# Fitting an antibody Fv to a helical face of HPr

How can an antibody cover exposed hydrocarbon and an aromatic ring while accommodating the polar and charged groups beside them? Burying nonpolar surface is generally favorable, but a polar group stripped of its water needs a new partner. This is the problem posed by a mostly helical site on the phosphocarrier protein HPr from Bacillota. All structures and binding outcomes here are computational predictions, and none comes from an assay.

Target sequence: MNNMNKMKIRLNATADVQEFVRAAEKCDFDIDIQYDSTIVDAKSILGIFSLGLAKIFTVNCHGENAEFVDAIQKFAVA

Starting Fv: VH: QVQLVQSGAEVKKPGASVKVSCKASGYTPDLNVIHWVRQAPGQGLEWMGYIIFELGYTKYNEKFKGKATMTSDTSASTAYMELSSLRSDDTAVYYCARLDIKRRVFPYWGQGTTVTVSS VL: DIVMTQSPSTLSASVGDRVTITCKASQSIGTWLAWYQQKPGKAPKLLISDASSLESGVPSRFSGSGSGTEFTLTISSLQPDDFATYFCQQGAQEPTTFGQGTKLEIK

Structure prediction before any mutation:
């Protein structure tokens, strides 16, 4: 069972990044996105673009929002 | 080589609008993120917002929401910033600058566009 | 927003002097700090990125140091071309913010 506070995702296109950021912006808690040792604000579209496309990211939510989890499931990795 | 060329100086009356252009040349494979920064006479640099050129995605400094409108025209390789309802305290030099996304710095700046608002 | 505070606001110096300009951040920014030089009527020019990395074509008399909340720009031997206003900028957190500037004047 996946931890609702940590999910692994892949964003393959710029449209995926926009959709992800838009979903994250609706949350009233902090969300981190991590690649390797680098952590950025998941609500920062420029931060995510700085990490690159088509990489496996870890998403860490500092709260709970079922709508956000549902919205990003399409990006989930296995 | 990246180069940003801005439109020329403008003199406007209070209540008017102005549209500043920023033409980008030099191809890059990455997204072009164009920031707008103003500098009032004798003052420092004040961030206004950015546009992701290829996507039309904008983010504004809250202070300039309703004042500034940023757009892009990919076919013309040009970003625009329109200032509405001009006041005398909108008098400034307006710069466009291209963000280096990975380093989070501005290695490329336009030459600046002076907008003067006076009666 | 992260507030960047520069000191001094104005610095008078002579050719050949060693000068140091300080930039303080209101919270940790790691090494996400850049320095710019601006001459009257000109756009800012990037000098240093990542706190200490010198940009191509920038004279080696310029150096940067620091991490976290406190950073310095040093000019080891001031030249006539160096009289300008200097700004720091943080890229750690949106929105990016600039220091208020330090004007370096000829004594």
């Amino acid at each position: 069972m996946n931890n609702m506070n940590k999910m692994k995702i892949r964003l393959n296109a710029t449209a995926d990044v926009q959709e992800f950021v838009r979903a994250a912006e609706k949350c009233d808690f902090d969300i981190d996105i991590q690649y390797d040792s680098t952590i950025v604000d998941a609500k920062s579209i420029l931060g995510i673009f700085s990490l690159g496309l088509a990489k496996i990211f870890t998403v860490n939510c500092h709260g709970e929002n079922a709508e956000f989890v549902d919205a990003i499931q399409k990006f989930a990795v296995a | 080589q990246v180069q940003l060329v801005q439109s020329g100086a403008e003199v406007k009356k209070p209540g008017a609008s102005v549209k500043v252009s920023c033409k980008a040349s030099g191809y890059t494979p990455d997204l072009n993120v164009i920031h707008w920064v103003r500098q009032a006479p004798g003052q420092g640099l004040e961030w206004m917002g950015y546009i992701i050129f290829e996507l039309g995605y904008t983010k504004y400094n809250e202070k300039f929401k309703g004042k500034a409108t940023m757009t892009s025209d990919t076919s013309a390789s040009t970003a625009y910033m329109e200032l509405s309802s001009l006041r005398s305290d909108d008098t400034a030099v307006y710069y466009c600058a291209r963000l280096d996304i990975k380093r989070r710095v501005f290695p490329y700046w336009g030459q600046g566009t002076t907008v003067t608002v006076s009666s | 927003d992260i507030v960047m505070t520069q000191s001094p606001s104005t610095l008078s110096a002579s050719v050949g002097d060693r000068v140091t300009i300080t930039c303080k951040a209101s919270q940790s920014i790691g090494t996400w700090l850049a320095w710019y030089q601006q001459k009257p009527g000109k756009a800012p020019k990037l000098l240093i990125s990542d706190a200490s990395s010198l940009e191509s074509g920038v004279p080696s008399r310029f150096s940067g140091s620091g991490s976290g909340t406190e950073f310095t720009l040093t000019i080891s031997s001031l030249q006539p071309d160096d009289f300008a206003t200097y700004f720091c900028q943080q890229g750690a957190q949106e929105p990016t913010t600039f220091g208020q500037g330090t004007k370096l004047e000829i004594k």

HC and LC mark the binder's heavy and light chains, each numbered sequentially rather than by an antibody scheme.

In the starting model, HC Leu31, Ile52, Leu55 and Ile101 surround target Phe49, while HC Val33, Tyr50 and Ile52 meet target Leu46. HC Tyr57 lies against target Ile45 and hydrogen-bonds to target Glu25, and LC Glu94 hydrogen-bonds to target Ser44. This design is the first running best, and each step modifies the running best of the moment.

## Step 1: HC L55E

The substitution under evaluation is HC L55E, and the result is a far looser predicted binder than the running best. In CDR-H2, the leucine rests against target Gln18 and Phe49. With glutamate, the Fv cannot be placed reliably, so there are no new contacts to inspect. A plausible cause is the cost of burying a carboxylate beside an aromatic ring. Leucine stays.

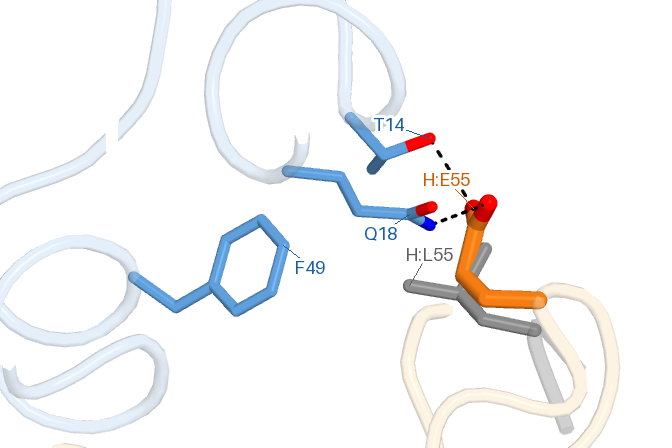
HC L55E beside target Thr14, Gln18 and Phe49, with the old side chain gray, the new one orange and target residues blue. Only one of the repeated predictions is pictured each time, with dashes for its possible hydrogen bonds; the discussion ignores those that don't recur across predictions.

## Step 2: HC L31P

When introduced into this binder, HC L31P has essentially no effect on predicted binding. The CDR-H1 leucine touches target Thr14 and Phe49. Proline keeps only the Phe49 contact, while HC Tyr57 picks up target Gln18. The loss and gain may offset each other, and the substitution is not kept.

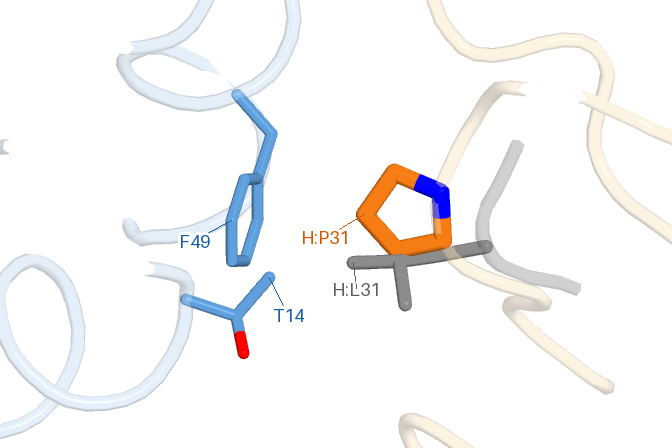
HC L31P with target Thr14 and Phe49.

## Step 3: HC L31S and I101H

Binding is modelled for HC L31S with I101H, a pairing that hurts it badly. Both original side chains touch target Phe49, and HC Ile101 in CDR-H3 also meets target Ser50. The variant has no dependable binding arrangement. Making both neighbors of the ring more polar probably weakens its cover, though their effects cannot be separated. Neither is retained.

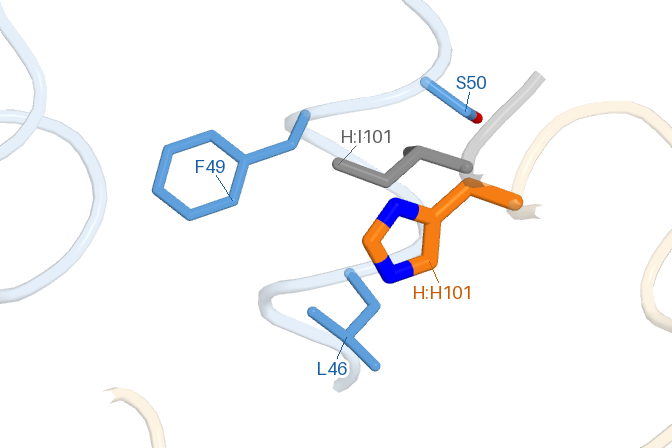
HC I101H with target Leu46, Phe49 and Ser50.

## Step 4: HC L31D

Judged against the running best, the HC L31D variant's predicted hold on the target is looser. Leucine reaches target Thr14 and Phe49, whereas aspartate finds no lasting partner. HC Tyr50 gains contact with target Ile45, apparently too little to compensate. A short, charged side chain likely prefers water to this surface, and the variant is dropped.

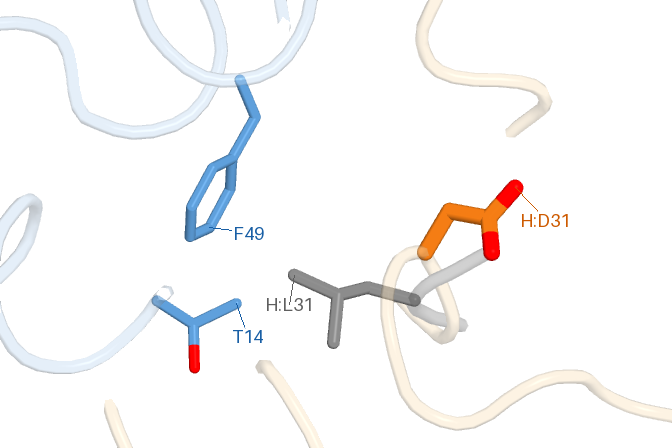
HC L31D with target Thr14 and Phe49.

## Step 5: HC K102S and LC P95S

As far as predicted binding goes, HC K102S with LC P95S is about neutral. The CDR-H3 lysine only grazes target Ser50, and serine loses that touch. LC position 95 makes no consistent contact in either form. Elsewhere, LC Glu94 nestles against target Ser44 and hydrogen-bonds to the backbone of target Leu46, while HC Ile101 leaves target Phe49. These changes may balance, and the starting design remains the running best.

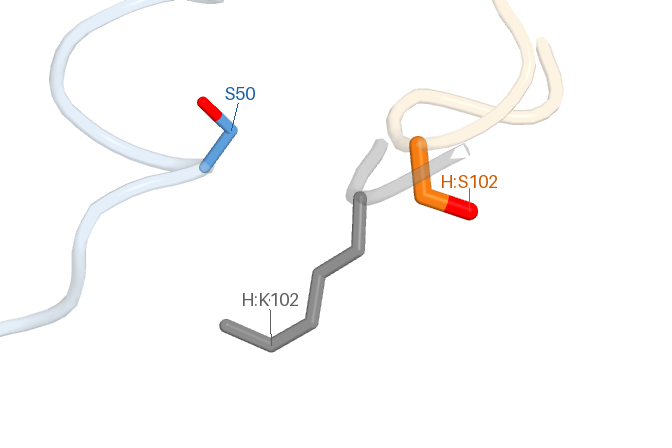
HC K102S with target Ser50.

## Step 6: HC L31P, I52L and K102R

Here it is HC L31P, I52L and K102R that are evaluated, and the resulting binder is predicted to be looser than the running best. Proline gives up target Thr14. Leucine at HC 52 keeps target Ile45 and Phe49 but loses Leu46, and arginine merely brushes target Ser50 and Gly52. Since proline alone is neutral, the altered branching at HC 52 is a reasonable suspect, but it is not isolated. The set is discarded.

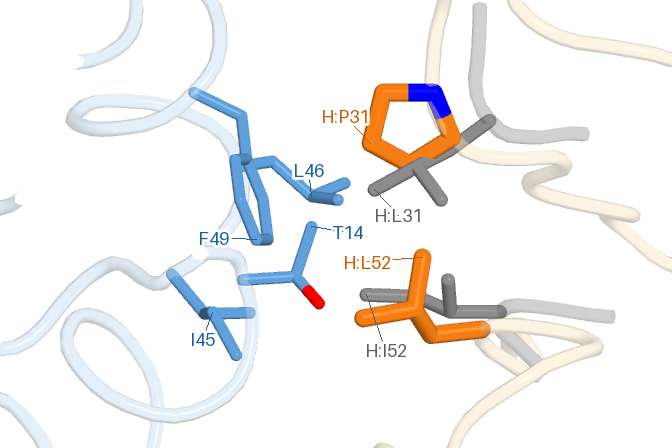
HC I52L and L31P with target Thr14, Ile45, Leu46 and Phe49.

## Step 7: HC Y57M and K102Q

Introduced together, HC Y57M and K102Q impair predicted binding. Methionine touches target Gln18 and Ile45 but cannot replace tyrosine's hydrogen bond to target Glu25. Glutamine, like lysine, only skims target Ser50. HC Ile101 gains target Leu46, and HC Leu31 loses target Thr14. Removing the tyrosine's ring and hydroxyl seems the likelier cost, although the pair is tested only jointly. Neither is carried forward.

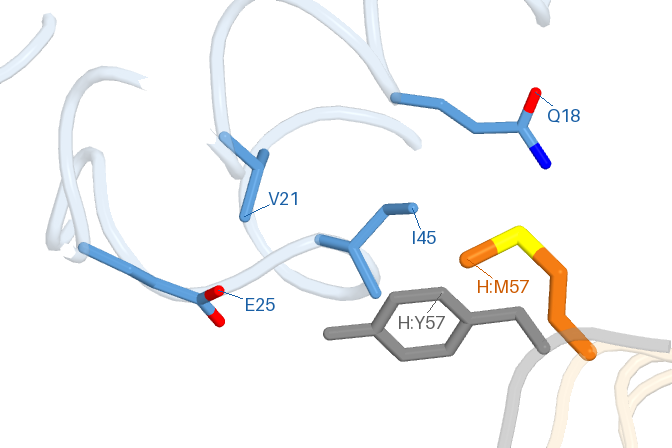
HC Y57M with target Gln18, Val21, Glu25 and Ile45.

## Step 8: HC I52V and LC A92G

Binding is computed for HC I52V with LC A92G, and the combination helps. Isoleucine spans target Ile45, Leu46 and Phe49, while the smaller valine touches only Phe49. Its neighbors gain, however: HC Tyr50 reaches target Ile45, and HC Tyr57 reaches target Gln18 and Arg22.

Trimming the side chain may let CDR-H2 settle closer. LC position 92 has no stable target contact before or after, but glycine could act through loop flexibility, so the credit belongs to the pair. Both enter the running best.

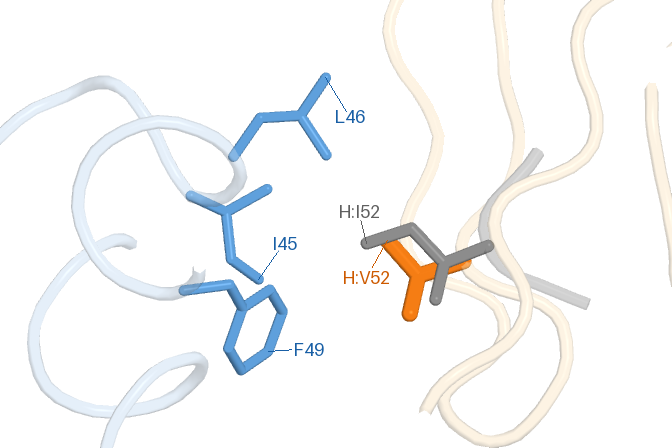
HC I52V with target Ile45, Leu46 and Phe49.

## Step 9: HC H35W, L55F and I101Q

Compared with the new running best, the variant with HC H35W, L55F and I101Q has a far looser predicted hold. The Fv shifts on the target. Tryptophan loses histidine's faint touch on target Leu46. HC 55 trades target Thr14 and Gln18 for Ile45 and Leu46, keeping Phe49. HC 101 leaves target Phe49 and Ser50 to hydrogen-bond with target Thr14 and the Ala15 backbone.

Meanwhile HC Tyr57 loses target Arg22 and its bond to Glu25, and HC Tyr50 loses target Ile45. The new contacts seem not to repay this disruption, and the set is rejected.

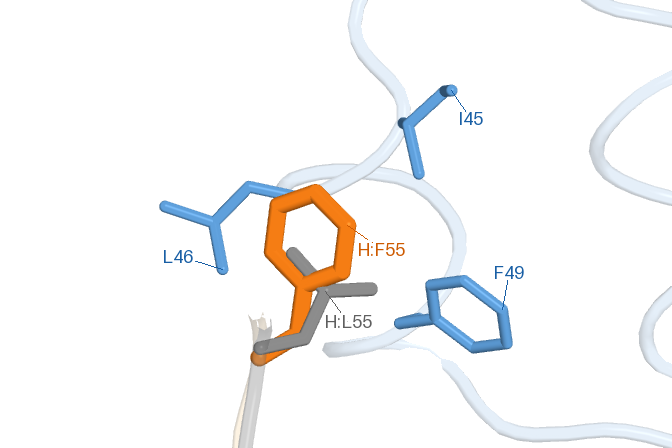
HC L55F with target Ile45, Leu46 and Phe49, the old binder overlaid on the new pose.

## Step 10: HC V52F

For predicted binding, HC V52F is strongly detrimental. Valine meets only target Phe49, and phenylalanine adds target Ile45 and Leu46. HC Leu99, HC Ile101 and LC Glu94 also gain target Leu46, while HC Tyr57 loses target Gln18. The contacts alone do not explain so large a penalty, though the ring may crowd a tight space. Valine stays.

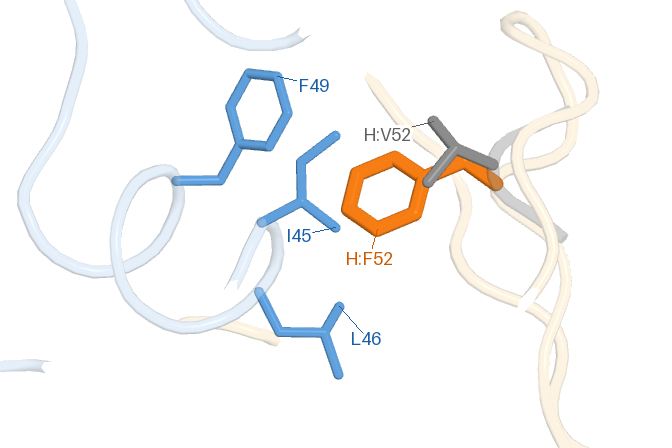
HC V52F with target Ile45, Leu46 and Phe49.

## Step 11: HC L31P

It is HC L31P that is evaluated again, and the result is a tighter predicted binder than the running best. In this background leucine touches only target Phe49, while proline also reaches target Thr14. HC Leu99 gains target Leu46, although HC Leu55 loses target Phe49.

Proline may steady CDR-H1 while offering a compact nonpolar surface. The same substitution is neutral in step 2, so its value appears to depend on the changes made in step 8. It is carried forward.

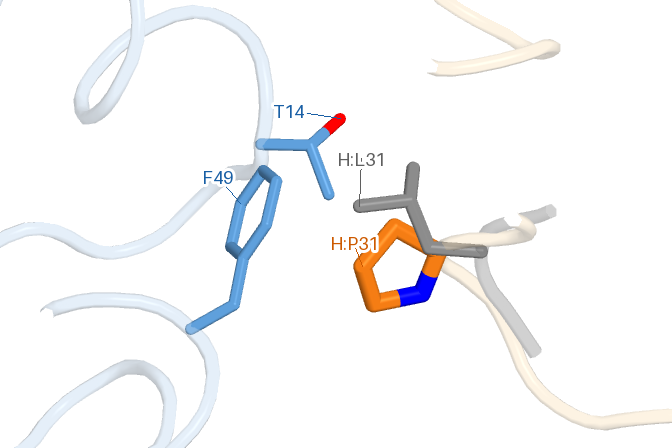
HC L31P with target Thr14 and Phe49.

## Step 12: HC Y50Q and L55Y

Placed in this binder, HC Y50Q and L55Y severely impair predicted binding. Beforehand, HC Tyr50 covers target Ile45 and Leu46, and HC Leu55 fits against target Thr14, Ala15 and Gln18. Afterward, no trustworthy model of the complex emerges. Glutamine removes a broad aromatic surface, and tyrosine may be too bulky for the leucine's place. Either could be responsible, and neither is kept.

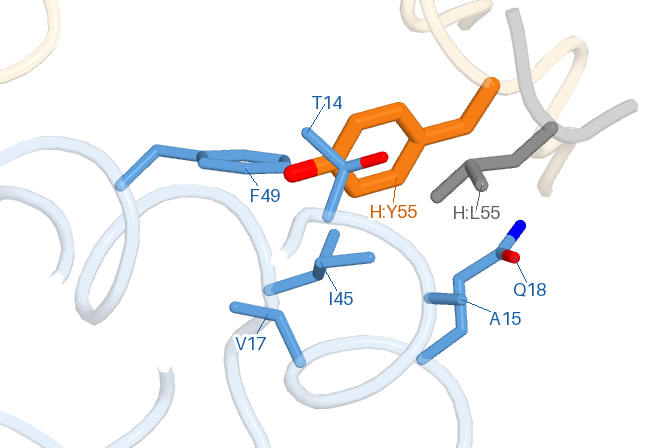
HC L55Y with target Thr14, Ala15, Val17, Gln18, Ile45 and Phe49.

## Step 13: HC I101L

Binding is modelled for HC I101L, which hurts it. Isoleucine lies against target Phe49 and Ser50. Leucine keeps Phe49 but exchanges Ser50 for target Leu46, and HC Glu54 gains a hydrogen bond to target Thr14. The isomers share size and nonpolar character, so the position of the branch probably matters. Isoleucine remains.

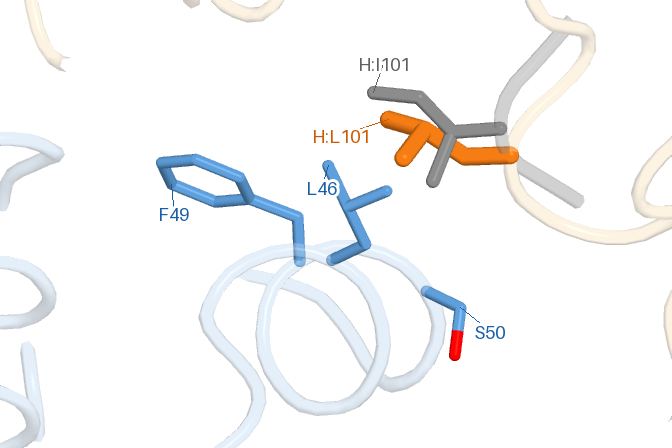
HC I101L with target Leu46, Phe49 and Ser50.

## Step 14: HC N32L, F53I and Y57W

Judged against the running best, the variant carrying HC N32L, F53I and Y57W has a firmer predicted hold. Tyrosine at HC 57 touches target Gln18 and Ile45 and hydrogen-bonds to Glu25. Tryptophan gives up that bond but spreads across target Gln18, Val21, Arg22, Glu25 and Ile45. HC Glu54 also comes to rest on target Thr14.

Long polar side chains have hydrocarbon stems, which may suit a broad indole ring. HC positions 32 and 53 make no persistent target contact in either form, yet they could shape the loops, so tryptophan cannot take sole credit. All three join the running best.

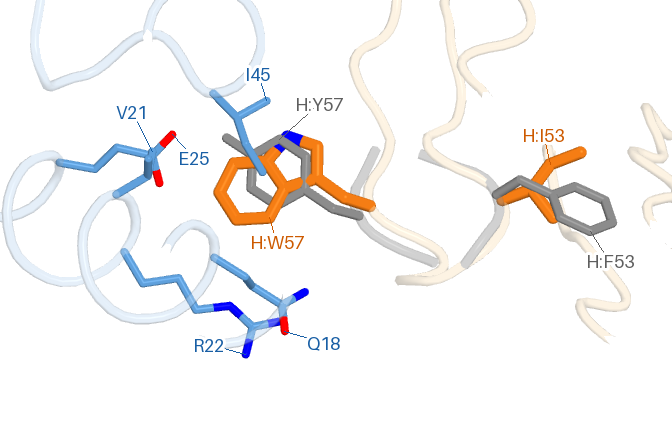
HC Y57W and F53I with target Gln18, Val21, Arg22, Glu25 and Ile45.

## Step 15: HC P31L, V52I and W57Y

As far as computed binding goes, restoring starting residues through HC P31L, V52I and W57Y is detrimental. Leucine adds target Thr14, and isoleucine adds target Ile45. Tyrosine recovers the hydrogen bond to target Glu25 but surrenders Gln18, Val21 and Arg22. HC Glu54 loses target Thr14, and HC Leu55 swaps target Gln18 for Phe49. The result supports proline, valine and tryptophan as a group, and they stay.

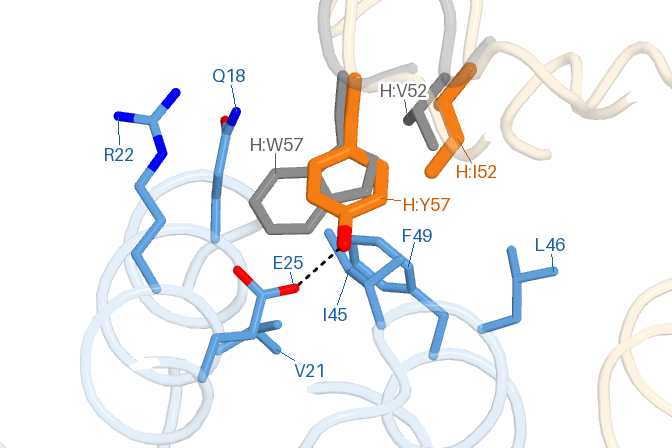
HC W57Y and V52I with target Gln18, Val21, Arg22, Glu25, Ile45, Leu46 and Phe49.

## Step 16: HC L55D

Under evaluation is HC L55D, and the resulting binder is expected to be far looser than the running best. Leucine now sits against target Thr14 and Gln18, and with aspartate the Fv finds no reliable placement. Although these target neighbors are polar, the result echoes step 1 and suggests that a carboxylate is poorly accommodated here. Leucine is retained.

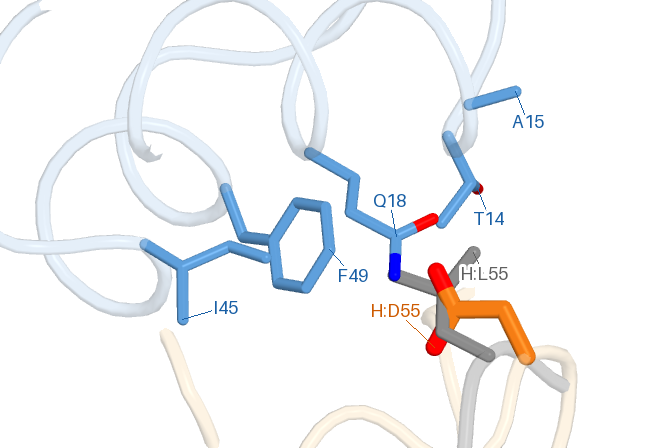
HC L55D with target Thr14, Ala15, Gln18, Ile45 and Phe49.

## Step 17: HC P31R, Y50S and I101L

When introduced together, HC P31R, Y50S and I101L greatly impair predicted binding. HC Pro31 and Ile101 normally flank target Phe49, while HC Tyr50 covers target Ile45 and Leu46. The variant's placement is too uncertain to assign contacts. HC I101L is already unfavorable alone, and adding a charge while removing an aromatic ring probably compounds the damage. The running best is unchanged.

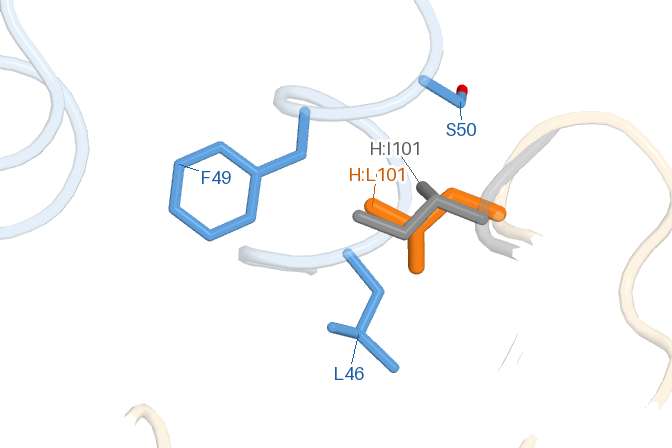
HC I101L with target Leu46, Phe49 and Ser50, the variant overlaid on the earlier design's pose.

## Step 18: HC Y50W

Binding is computed for HC Y50W, which hurts it. Both rings lie against target Ile45 and Leu46, but with tryptophan present HC Leu99 loses target Leu46. The larger ring reaches no new target residue and may disturb its neighbor's fit. Tyrosine is kept.

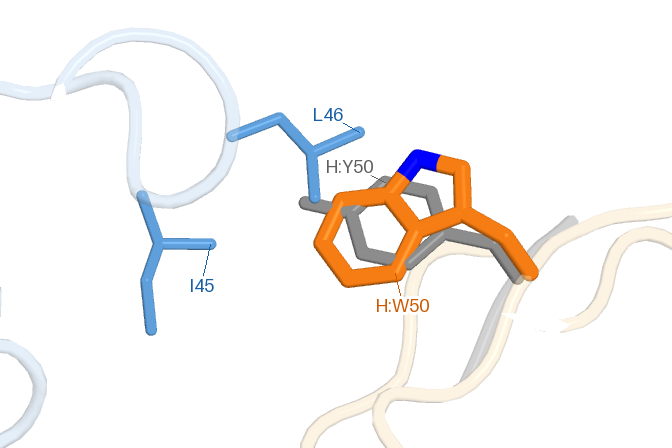
HC Y50W with target Ile45 and Leu46.

## The final design

The overall best is the design from step 14, carrying HC L31P, N32L, I52V, F53I and Y57W with LC A92G. It is predicted to bind far better than the start, and its interface is modelled with confidence.

Final Fv: VH: QVQLVQSGAEVKKPGASVKVSCKASGYTPDPLVIHWVRQAPGQGLEWMGYIVIELGWTKYNEKFKGKATMTSDTSASTAYMELSSLRSDDTAVYYCARLDIKRRVFPYWGQGTTVTVSS VL: DIVMTQSPSTLSASVGDRVTITCKASQSIGTWLAWYQQKPGKAPKLLISDASSLESGVPSRFSGSGSGTEFTLTISSLQPDDFATYFCQQGGQEPTTFGQGTKLEIK

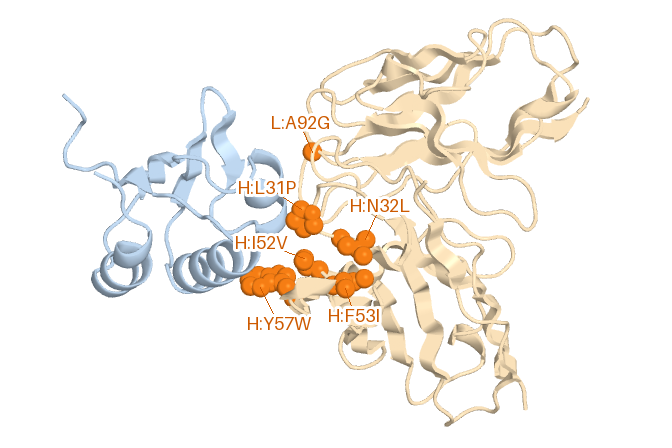
The whole final complex, with the target pale blue, the binder pale orange and side chains that differ from the start as orange spheres.

## What this target wants from a binder

The predictions favor a closely fitted nonpolar cover over target Ile45, Leu46 and Phe49. Around Phe49, that means compact proline at HC 31, small valine at HC 52 and isoleucine rather than leucine at HC 101. Over Ile45 and Leu46, tyrosine is preferred at HC 50, with HC Val33 and Leu99 also meeting Leu46.

Along the target helix from Thr14 to Glu25, the favored design has leucine at HC 55 and a broad tryptophan at HC 57, although HC Trp57, like HC Val52, is only ever introduced alongside other substitutions. Hydrogen bonds from LC Glu94 to target Ser44 and from HC Lys102 to the backbone of target Ser50 complete the interface, though the lysine appears replaceable in the starting background.

The predictions argue against acidic residues at HC 31 and especially HC 55, against extra bulk at HC 50 and 52, and against combinations that make the nonpolar cover polar. They favor side chains that fit alongside their neighbors, even when a larger one would touch more of the target.